Tuning an antibody Fv against a cupin barrel protein

The target was a Cupin 2 conserved barrel domain protein from Betaproteobacteria.

Target sequence, possibly a single domain: MTLLKFFLIAFVLVLPQHGHADDSRKHYYTDIPGIEANVLIKTTTSWNGAKLPSYGEGQPEITIIRYRFAPGASIPMHMHPVINAGVLLQGELHIFTKTGEKISLKAGEPLVELFKEWHYGSNPGVEPVDLIVVYAGTVGTPLTIREK

Starting Fv, with the heavy chain (HC) and light chain (LC) each numbered sequentially: VH: QVQLQQSDAELVKPGASVKISCKASGYNSDKIEIHWAKQKPEQGLEWIGYIKPESGTTKYNEKFKGKATLTADKSSSTAYMQLNSLTSEDSAVYFCKRNSIAHWGQGTTLTVSS VL: DIQMTQSPASLSVSVGETVTITCRASENINNEVAWYQQKQGKSPQLLVYAASNLLDGVPSRFSGSGSGTQYSLKINSLQSEDFGSYYCQHNLNDLWTFGGGTRLEIK

Structure prediction before any mutation:
């Protein structure tokens, strides 16, 4: 009666253990079954390669905005005095700078937007653009400054 | 300023393959398309295709499907174009350009000669 | 595919003349047109983007215009340094097409 119980306990522990995972996997929870993480972007620069500023002093103020651009719609020339990043959910957004740079953002793609550089965006396609933007600002700092 | 530096000129025999590189200096975004164009001496520009380095997504001009293969190495900020089964018609200057940069690479001259 | 038809293919002009180069697209390209200048043996250089935006540092004698399917580059009071080749290019839908080019020769 006692010998059969020992065999059952030992057999349950036969499952192979994976080797030690890198600590970075625990940071994203990908060591947990059923959790998948895909880094969309990790950068110290905006999309044109310009270095992002240091985080500023003062009370942080986070703003999350969901934008919808009808076909043919555009935002006029503007700049952001705050760090901002977004993800395009639908459509294709085209962004141009005064220096002749262009980027096309497609559905599922992230964007770390320009900091204090003039740009405009447009939807040249036939589908609406649906975009979520996170602004990491400071109380009292505007999110957008338009060129007159 | 960000610049695109292309590999040196190549002299190759017909039937060979060549791999041309395009490295972005001071640039670490791998989500921006890198486009390639061909220009034969005293002639116009032909678009070959693009690659998005992070995803490996490519698009080709149908004329160059099977001729050109675009790849990228994100860790070195370098894009590559391989040209296969070379003939004298492939002798040209090849340019790269990132969509986010106003300037082109300096060009890589390919000479296919027996 | 969107075709770009550029004209004229070549032009011999004198310094001080005004030149207009045109590109016609086979479909509406929503002003996503760039114009380049290329000197012999050099890479193309951007002059105008998004049909009408002049790049900083480009002389004001250059201007771009147009909409829909028809676009133009105008050079007022041509200078000797303006000779070379000129190309239009669209990049709508990530598919680039270049115009056939215009060779500008100064007489």
């Amino acid at each position: 009666m006692t010998l059969l119980k020992f065999f059952l306990i030992a057999f349950v522990l036969v499952l192979p253990q994976h080797g030690h995972a890198d600590d970075s996997r625990k940071h994203y929870y990908t060591d947990i079954p059923g959790i998948e993480a895909n880094v969309l972007i990790k950068t110290t620069t905006s999309w044109n390669g310009a270095k992002l500023p240091s985080y500023g002093e003062g009370q942080p103020e986070i703003t999350i905005i969901r934008y919808r651009f009808a076909p043919g719609a555009s935002i006029p020339m503007h700049m952001h005095p705050v760090i901002n990043a977004g993800v395009l959910l639908q459509g294709e957004l085209h962004i141009f700078t005064k220096t002749g740079e262009k980027i096309s953002l497609k559905a599922g793609e992230p964007l770390v937007e320009l900091f204090k550089e003039w740009h405009y965006g447009s939807n040249p396609g036939v589908e609406p653009v649906d975009l979520i933007v996170v602004y990491a600002g400071t109380v009292g700092t505007p999110l957008t400054i338009r060129e007159k | 300023q960000v610049q695109l530096q292309q590999s040196d000129a190549e002299l190759v025999k017909p039937g060979a393959s060549v791999k041309i590189s395009c490295k972005a200096s001071g640039y670490n975004s791998d989500k921006i398309e890198i486009h390639w164009a061909k220009q034969k001496p005293e002639q116009g520009l032909e678009w070959i295709g693009y690659i998005k380095p992070e995803s490996g997504t490519t698009k080709y001009n149908e004329k160059f499907k099977g001729k050109a293969t675009l790849t990228a190495d994100k860790s070195s900020s370098t894009a590559y174009m391989q040209l296969n089964s070379l003939t004298s018609e492939d002798s040209a200057v090849y340019f790269c350009k990132r969509n986010s940069i106003a300037h082109w690479g300096q060009g890589t001259t390919l000479t296919v000669s027996s | 595919d969107i075709q770009m038809t550029q004209s004229p293919a070549s032009l011999s002009v004198s310094v001080g003349e005004t030149v207009t180069i045109t590109c016609r697209a086979s479909e509406n390209i929503n002003n996503e047109v760039a114009w380049y200048q290329q000197k012999q043996g050099k890479s193309p250089q951007l002059l105008v983007y998004a049909a009408s935006n002049l790049l900083d540092g480009v002389p004001s004698r250059f201007s771009g215009s147009g909409s829909g399917t028809q676009y133009s580059l105008k050079i007022n009071s041509l200078q000797s340094e303006d000779f070379g080749s000129y190309y239009c290019q669209h990049n709508l839908n990530d598919l680039w097409t270049f115009g056939g080019g215009t060779r500008l020769e100064i007489k």

All structures and effects here are predictions from a structural model, plausible but never verified by measurement.

HC I101R with LC Y49F yielded a binder predicted to grip the target about as firmly as the starting design. In CDR-H3, HC Ile101 had only grazed target Glu101, whereas the arginine lay against target Thr99. In the framework, the phenylalanine lost LC Tyr49's contact with target Phe96 and its hydrogen bonds to the backbone of Thr97 and Lys98. A new salt bridge from HC Arg98 to target Glu101 may have compensated. The starting design remained the current lead.

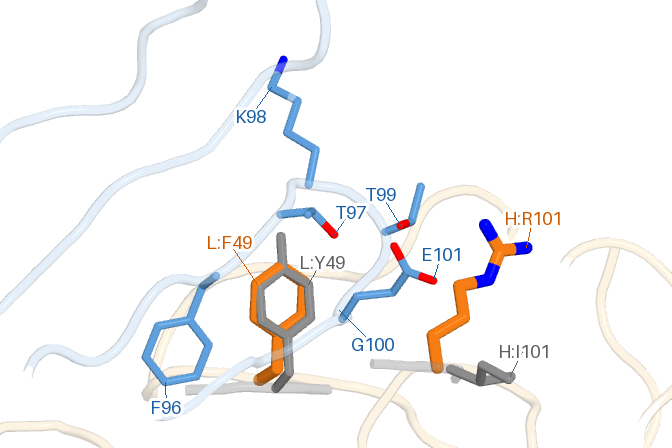
LC Y49F and HC I101R near target Phe96 through Glu101, with old side chains gray, new ones orange and target residues blue. Here and below, any dashes link polar atoms that lie close in one sampled model; a bond that most other predictions lack is treated as absent in the text.

Grafting HC N28T and HC K31E onto the current lead left its predicted grip essentially unchanged. Both sit in CDR-H1. The threonine gave up a hydrogen bond to target Thr45. HC Lys31 had bonded to the target's Leu40 backbone and touched Ile41 and Pro110, while the glutamate rested on Trp47 and Ile103. The exchange seemed roughly even, and neither substitution was kept.

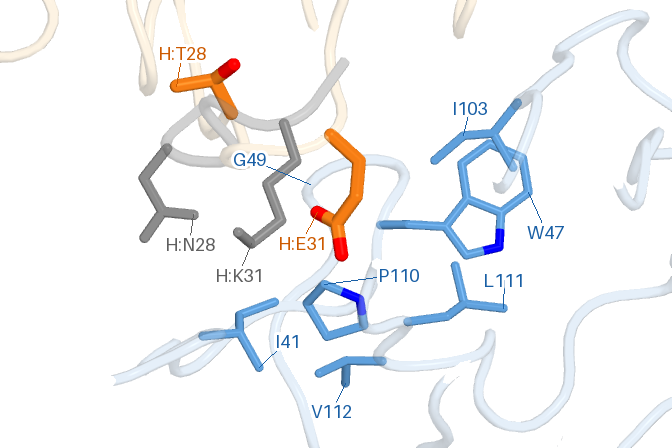
HC K31E and HC N28T with target Ile41, Trp47, Gly49, Ile103 and Pro110.

With LC N53D, the modelled interaction was largely undisturbed. This CDR-L2 position went from brushing target Tyr120 to hydrogen bonding with it. An exposed hydrogen bond often gains little over one to water, which may explain the result. The asparagine stayed.

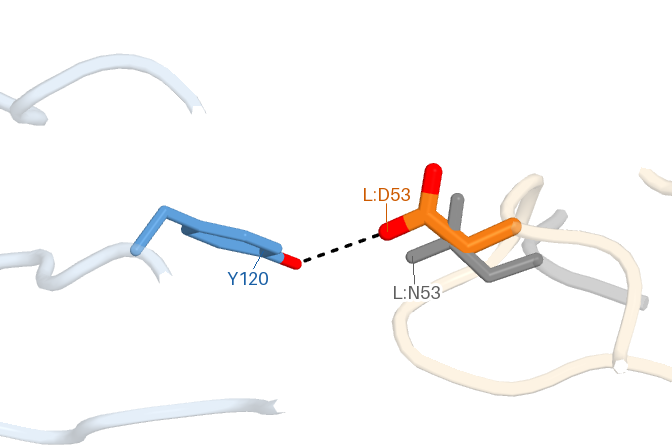
LC N53D beside target Tyr120.

LC E32R and LC L92V on the binder sent predicted binding far below the current lead's. In CDR-L1, LC Glu32 had formed a salt bridge with target Lys102, hydrogen bonded to His94 and touched Phe96. In CDR-L3, LC Leu92 had leaned on target Pro124. The variant could not be placed reliably, so its contacts were unknown. An arginine facing a lysine was a plausible culprit, although the valine may have contributed. Both were discarded.

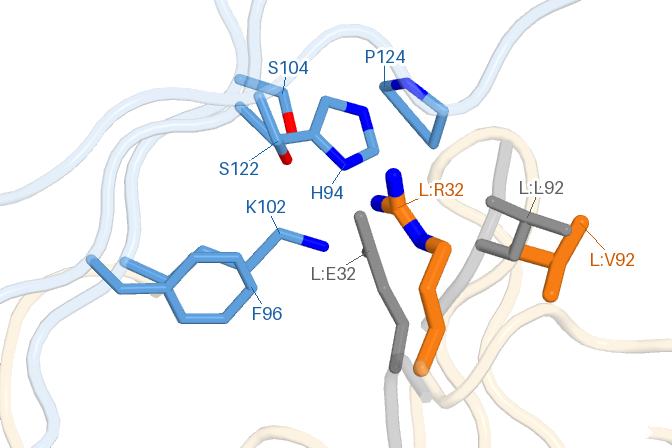
LC E32R and LC L92V, laid onto the earlier design's pose, with target His94, Phe96, Lys102 and Pro124.

HC I101L was favorable for predicted binding. Where the isoleucine had skimmed target Glu101, the leucine formed a backbone-to-backbone hydrogen bond with target Gly100, though a few contacts elsewhere faded. Leucine branches farther from the main chain than isoleucine, which perhaps helped CDR-H3 settle against this target strand. The variant became the current lead.

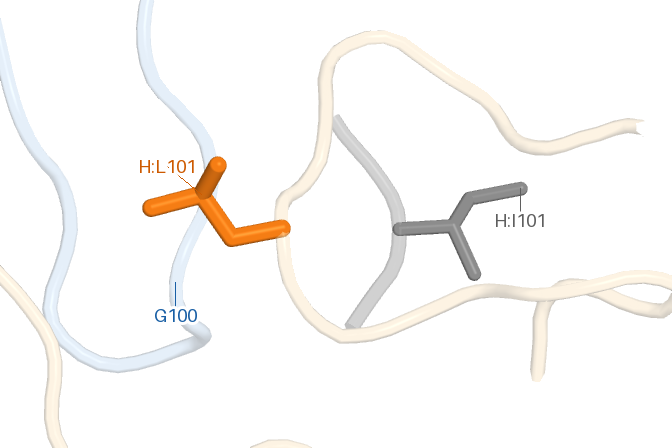
HC I101L and target Gly100, with the old binder laid onto the new pose.

HC Y27S yielded a binder expected to hold the target less firmly than the current lead. The CDR-H1 tyrosine had covered target Gly49 and Ala50, but the serine made no lasting contact. Nearby, HC Ser29 lost its hydrogen bond to the target's Trp47 backbone, suggesting that the ring also supported the loop. The tyrosine was retained.

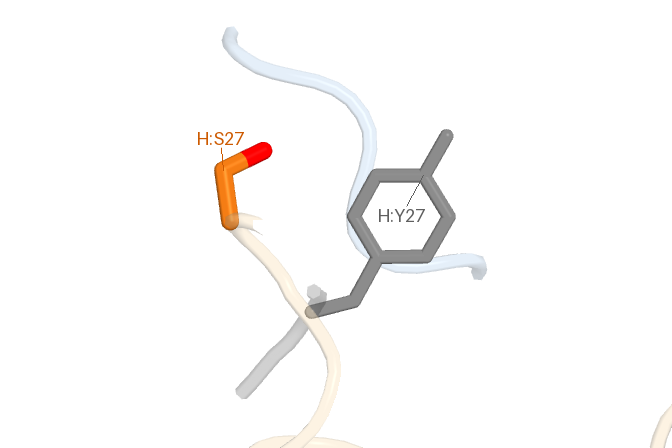
HC Y27S, with the old binder laid onto the new pose and no target residue close enough to draw.

Grafting HC N28S and LC E32Q onto the current lead greatly loosened its predicted grip, and no trustworthy arrangement of the complex emerged. HC Asn28 had only skimmed target Thr45 and Gly49, whereas LC Glu32 had engaged target His94, Phe96 and Lys102. Glutamine keeps glutamate's shape but not its charge, so the salt bridge to target Lys102 was the likelier loss, though the substitutions were not tested separately. Neither was kept.

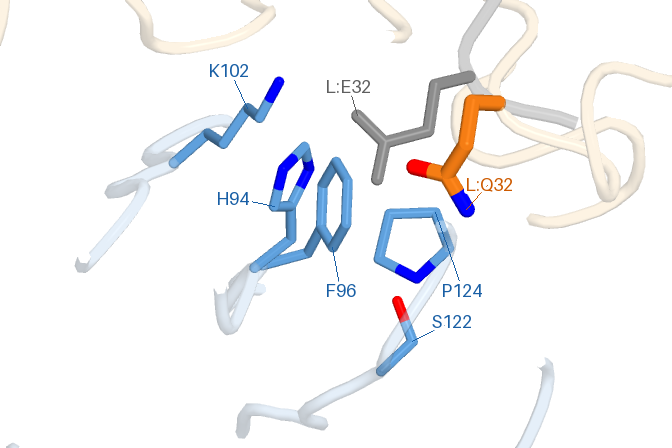
LC E32Q with target His94, Phe96, Lys102 and Pro124.

Due to HC K31Q and LC N91D, the modelled interaction was reinforced. HC Lys31 had by now only fleeting contacts, while the glutamine nestled against target Ile41, Trp47 and Ile103 and hydrogen bonded to the Pro110 backbone. A neutral amide plausibly suited this greasy patch. In CDR-L3, LC Asn91 had bonded through its backbone to target Lys102. The aspartate formed a salt bridge with that lysine, despite lying near the like charge of target Glu92. HC Ala102 also gained a backbone hydrogen bond with target Gly100. The credit could not be divided, and both substitutions entered the current lead.

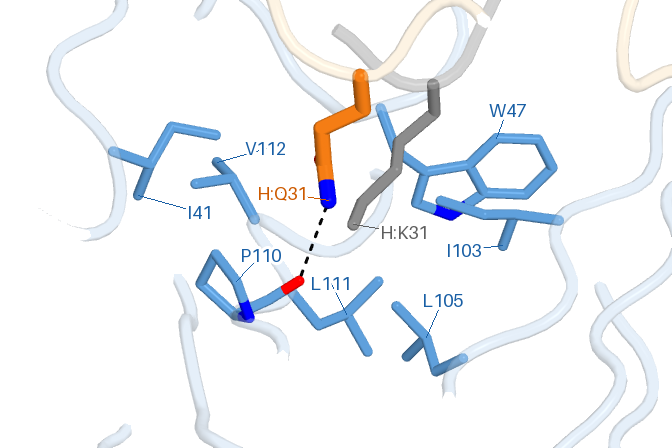
HC K31Q with target Ile41, Trp47, Ile103 and Pro110.

HC S55R on the binder left computed binding about flat. The CDR-H2 serine had made no consistent contact, and the arginine reached the backbone of target Val39. Pinning a long, flexible side chain may have cost about what the hydrogen bond earned. The current lead was unchanged.

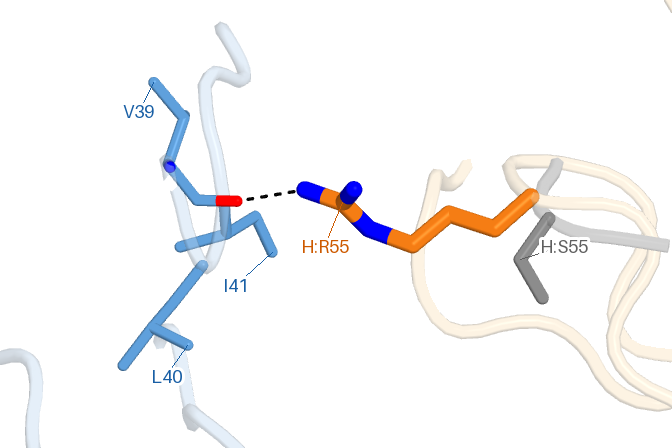
HC S55R near target Val39, Leu40 and Ile41.

HC N99Y was unfavorable for predicted binding. The CDR-H3 asparagine had lightly touched target Lys102 and Ile103. The tyrosine pressed against target Trp47, Asn48 and Lys102 and bonded to the Asn48 backbone. However, HC Gln31 lost its hold on target Trp47, Ile103 and Pro110, so the ring may have displaced better contacts than it made. It was dropped.

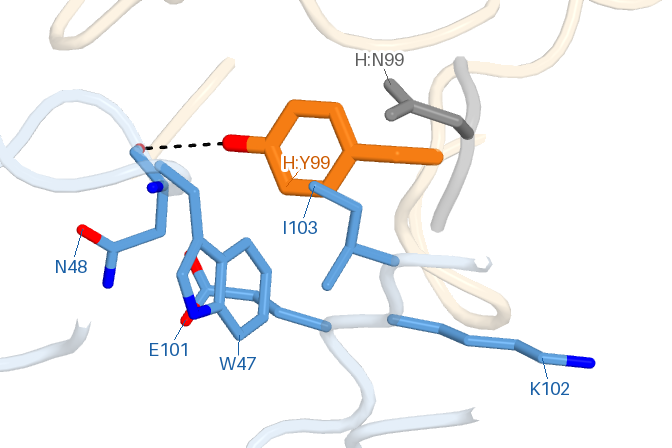
HC N99Y with target Trp47, Asn48, Lys102 and Ile103.

LC D94E yielded a binder predicted to grip just about as firmly as the current lead. Both acids at this CDR-L3 position formed a salt bridge with target Lys106, although the longer one also approached target Glu109. Charge seemed to matter more than reach, and the aspartate stayed.

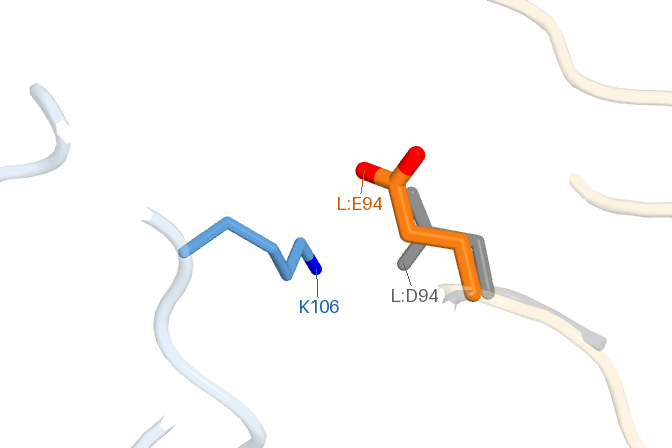
LC D94E beside target Lys106.

Grafting HC D30T and LC L92F onto the current lead loosened its modelled grip. In CDR-H1, the threonine lost the aspartate's faint contact with target Ile41 and Lys42, and neighboring HC Gln31 let go of target Ile103 and Pro110. LC Leu92 had fitted against target Glu92, Pro124 and Gly125, but the phenylalanine reached only Pro124. Either change could have been responsible, and both were set aside.

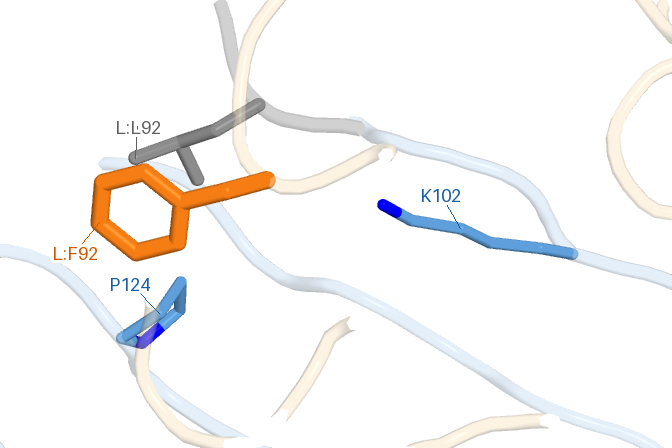
LC L92F with target Lys102 and Pro124, the old binder laid onto the new pose.

Due to HC Y27N and LC L55W, the predicted interaction was severely undermined. The asparagine touched target Gly49, whereas the tyrosine in the current lead had no stable contact. In CDR-L2, the tryptophan added target Gly100 to the leucine's contact with Thr99. Meanwhile, HC Ala102 came away from target Gly100, and LC Asp56 from target Lys98. The bulky indole may have crowded this turn, and losing the tyrosine may have unsettled CDR-H1. Neither was carried forward.

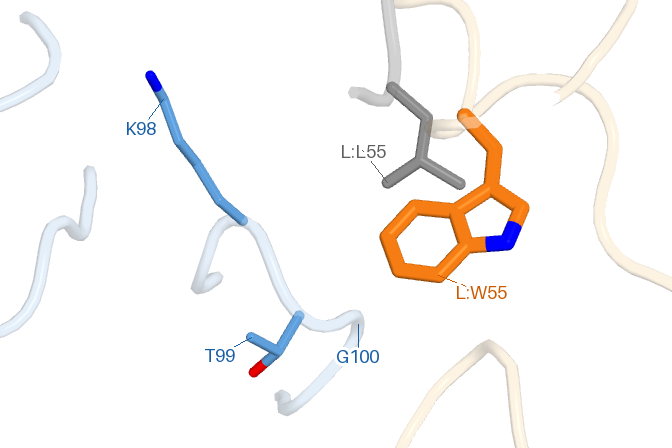
LC L55W with target Lys98, Thr99 and Gly100.

LC I29Y and LC N30Q on the binder brought expected binding sharply down. In CDR-L1, the tyrosine merely grazed target Pro124, as the isoleucine had. LC Asn30 had touched target Gly72 and Pro124 and hydrogen bonded to the backbone of Pro124 and Gly125, but the glutamine kept only the Pro124 contact. The longer amide probably missed those backbone partners, and the tyrosine may also have distorted the loop. The current lead stood.

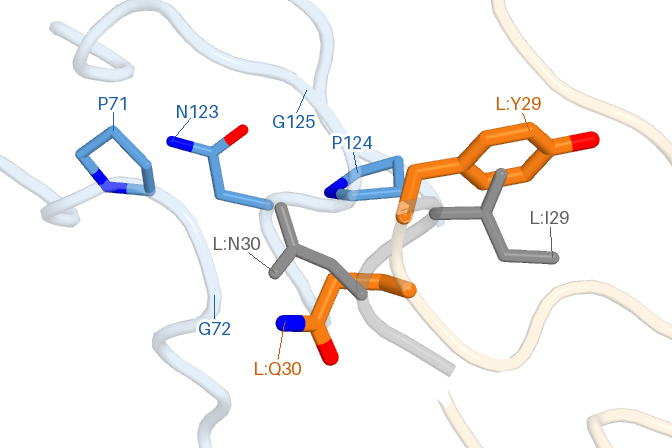
LC N30Q and LC I29Y with target Gly72, Pro124 and Gly125.

LC Y49L with LC N53W was favorable for modelled binding. LC Tyr49 had been touching only target Phe96, and the leucine reached both Phe96 and Gly100. LC Asn53 had no persistent partner, while the tryptophan spread across target Met77, Phe96 and Lys98. Its broad ring plausibly suited this largely nonpolar surface, with the smaller leucine perhaps making room. The pair, untested individually, joined the current lead.

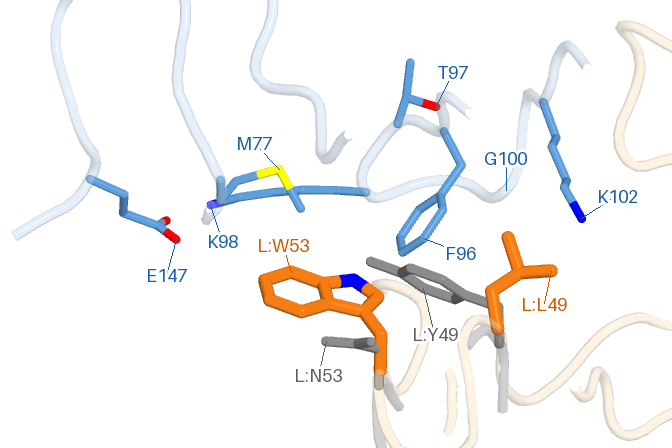
LC Y49L and LC N53W with target Met77, Phe96, Lys98 and Gly100.

LC W96S yielded a binder predicted to grip less firmly than the current lead. Neither residue at this CDR-L3 position steadily contacted the target. Yet HC Glu33 lost a salt bridge with target Lys106, and HC Ser100 and LC Leu46 left target Trp47 and Gly100, respectively, even as HC Leu101 gained contacts. This position typically lies where the two chains meet, so the tryptophan may have braced them. It stayed.

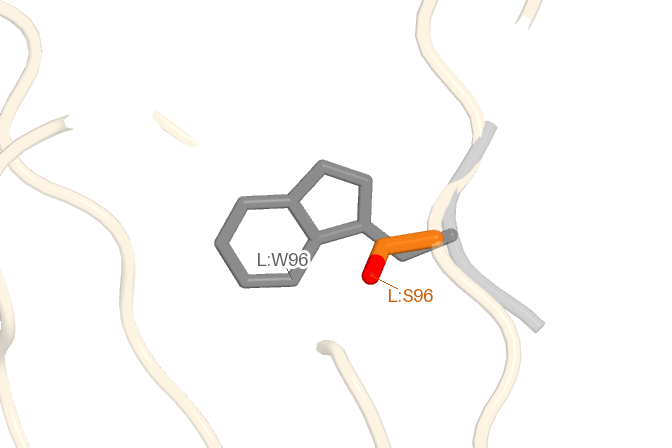
LC W96S, with no target residue close enough to draw.

Grafting HC Y27K onto the current lead weakened its computed grip. Neither side chain held the target, though HC Ala102 and LC Leu46 both slipped off target Gly100. Direct contacts did not explain the decline, but a role for the tyrosine in shaping CDR-H1 would fit all three replacements tried. The lysine was not kept.

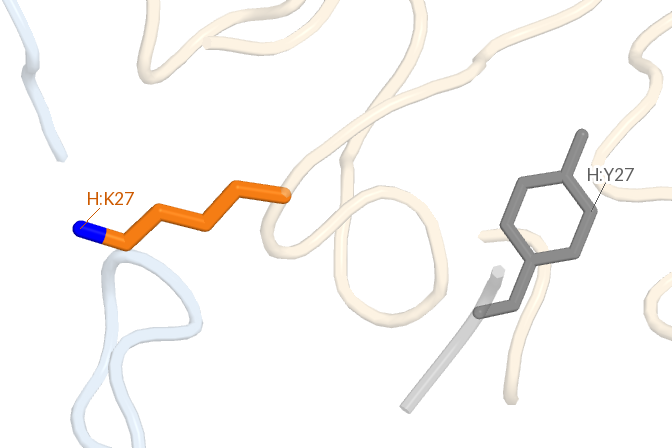
HC Y27K, with the old binder laid onto the new pose and no target residue close enough to draw.

The best design overall carried HC K31Q and I101L together with LC Y49L, N53W and N91D. Its interface was modelled with confidence, and it was predicted to bind far better than the starting Fv.

Final sequence: VH: QVQLQQSDAELVKPGASVKISCKASGYNSDQIEIHWAKQKPEQGLEWIGYIKPESGTTKYNEKFKGKATLTADKSSSTAYMQLNSLTSEDSAVYFCKRNSLAHWGQGTTLTVSS VL: DIQMTQSPASLSVSVGETVTITCRASENINNEVAWYQQKQGKSPQLLVLAASWLLDGVPSRFSGSGSGTQYSLKINSLQSEDFGSYYCQHDLNDLWTFGGGTRLEIK

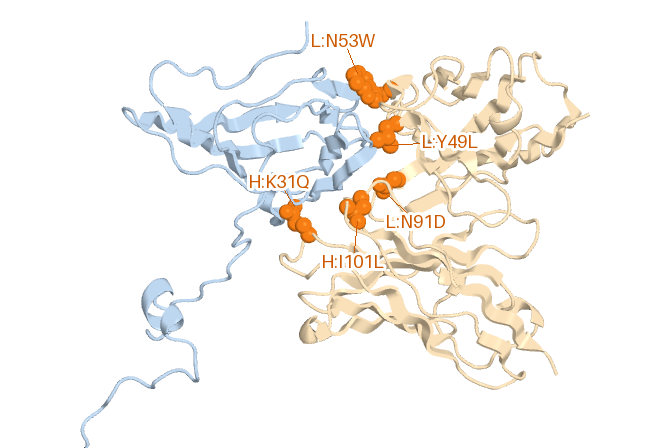
The whole final complex, with the target pale blue, the binder pale orange and side chains that differ from the start as orange spheres.

The predictions favored a binder that met this target's lysines with acids: LC Glu32 and LC Asp91 at target Lys102, and LC Asp94 and HC Glu33 at target Lys106. HC Lys52 supplied the opposite charge for target Glu109. The target surface around Met77, Phe96 and Gly100 suited nonpolar side chains, with LC Trp53 beside leucines at LC 46, 49 and 55. Amides served where target backbone was available, LC Asn30 at Pro124 and Gly125 and HC Gln31 at Pro110. LC Leu92 lay against the target's Pro124 loop, and HC Leu101 appeared to help seat CDR-H3 near target Gly100.

The predictions argued against replacing HC Tyr27 or LC Trp96, even without steady target contacts, and against a bulky ring at HC 99. On the evidence of paired substitutions only, they also disfavored removing the charge at LC 32, lengthening LC Asn30, or placing large aromatics at LC 29, 55 or 92. A lone added hydrogen bond at the rim brought little predicted benefit.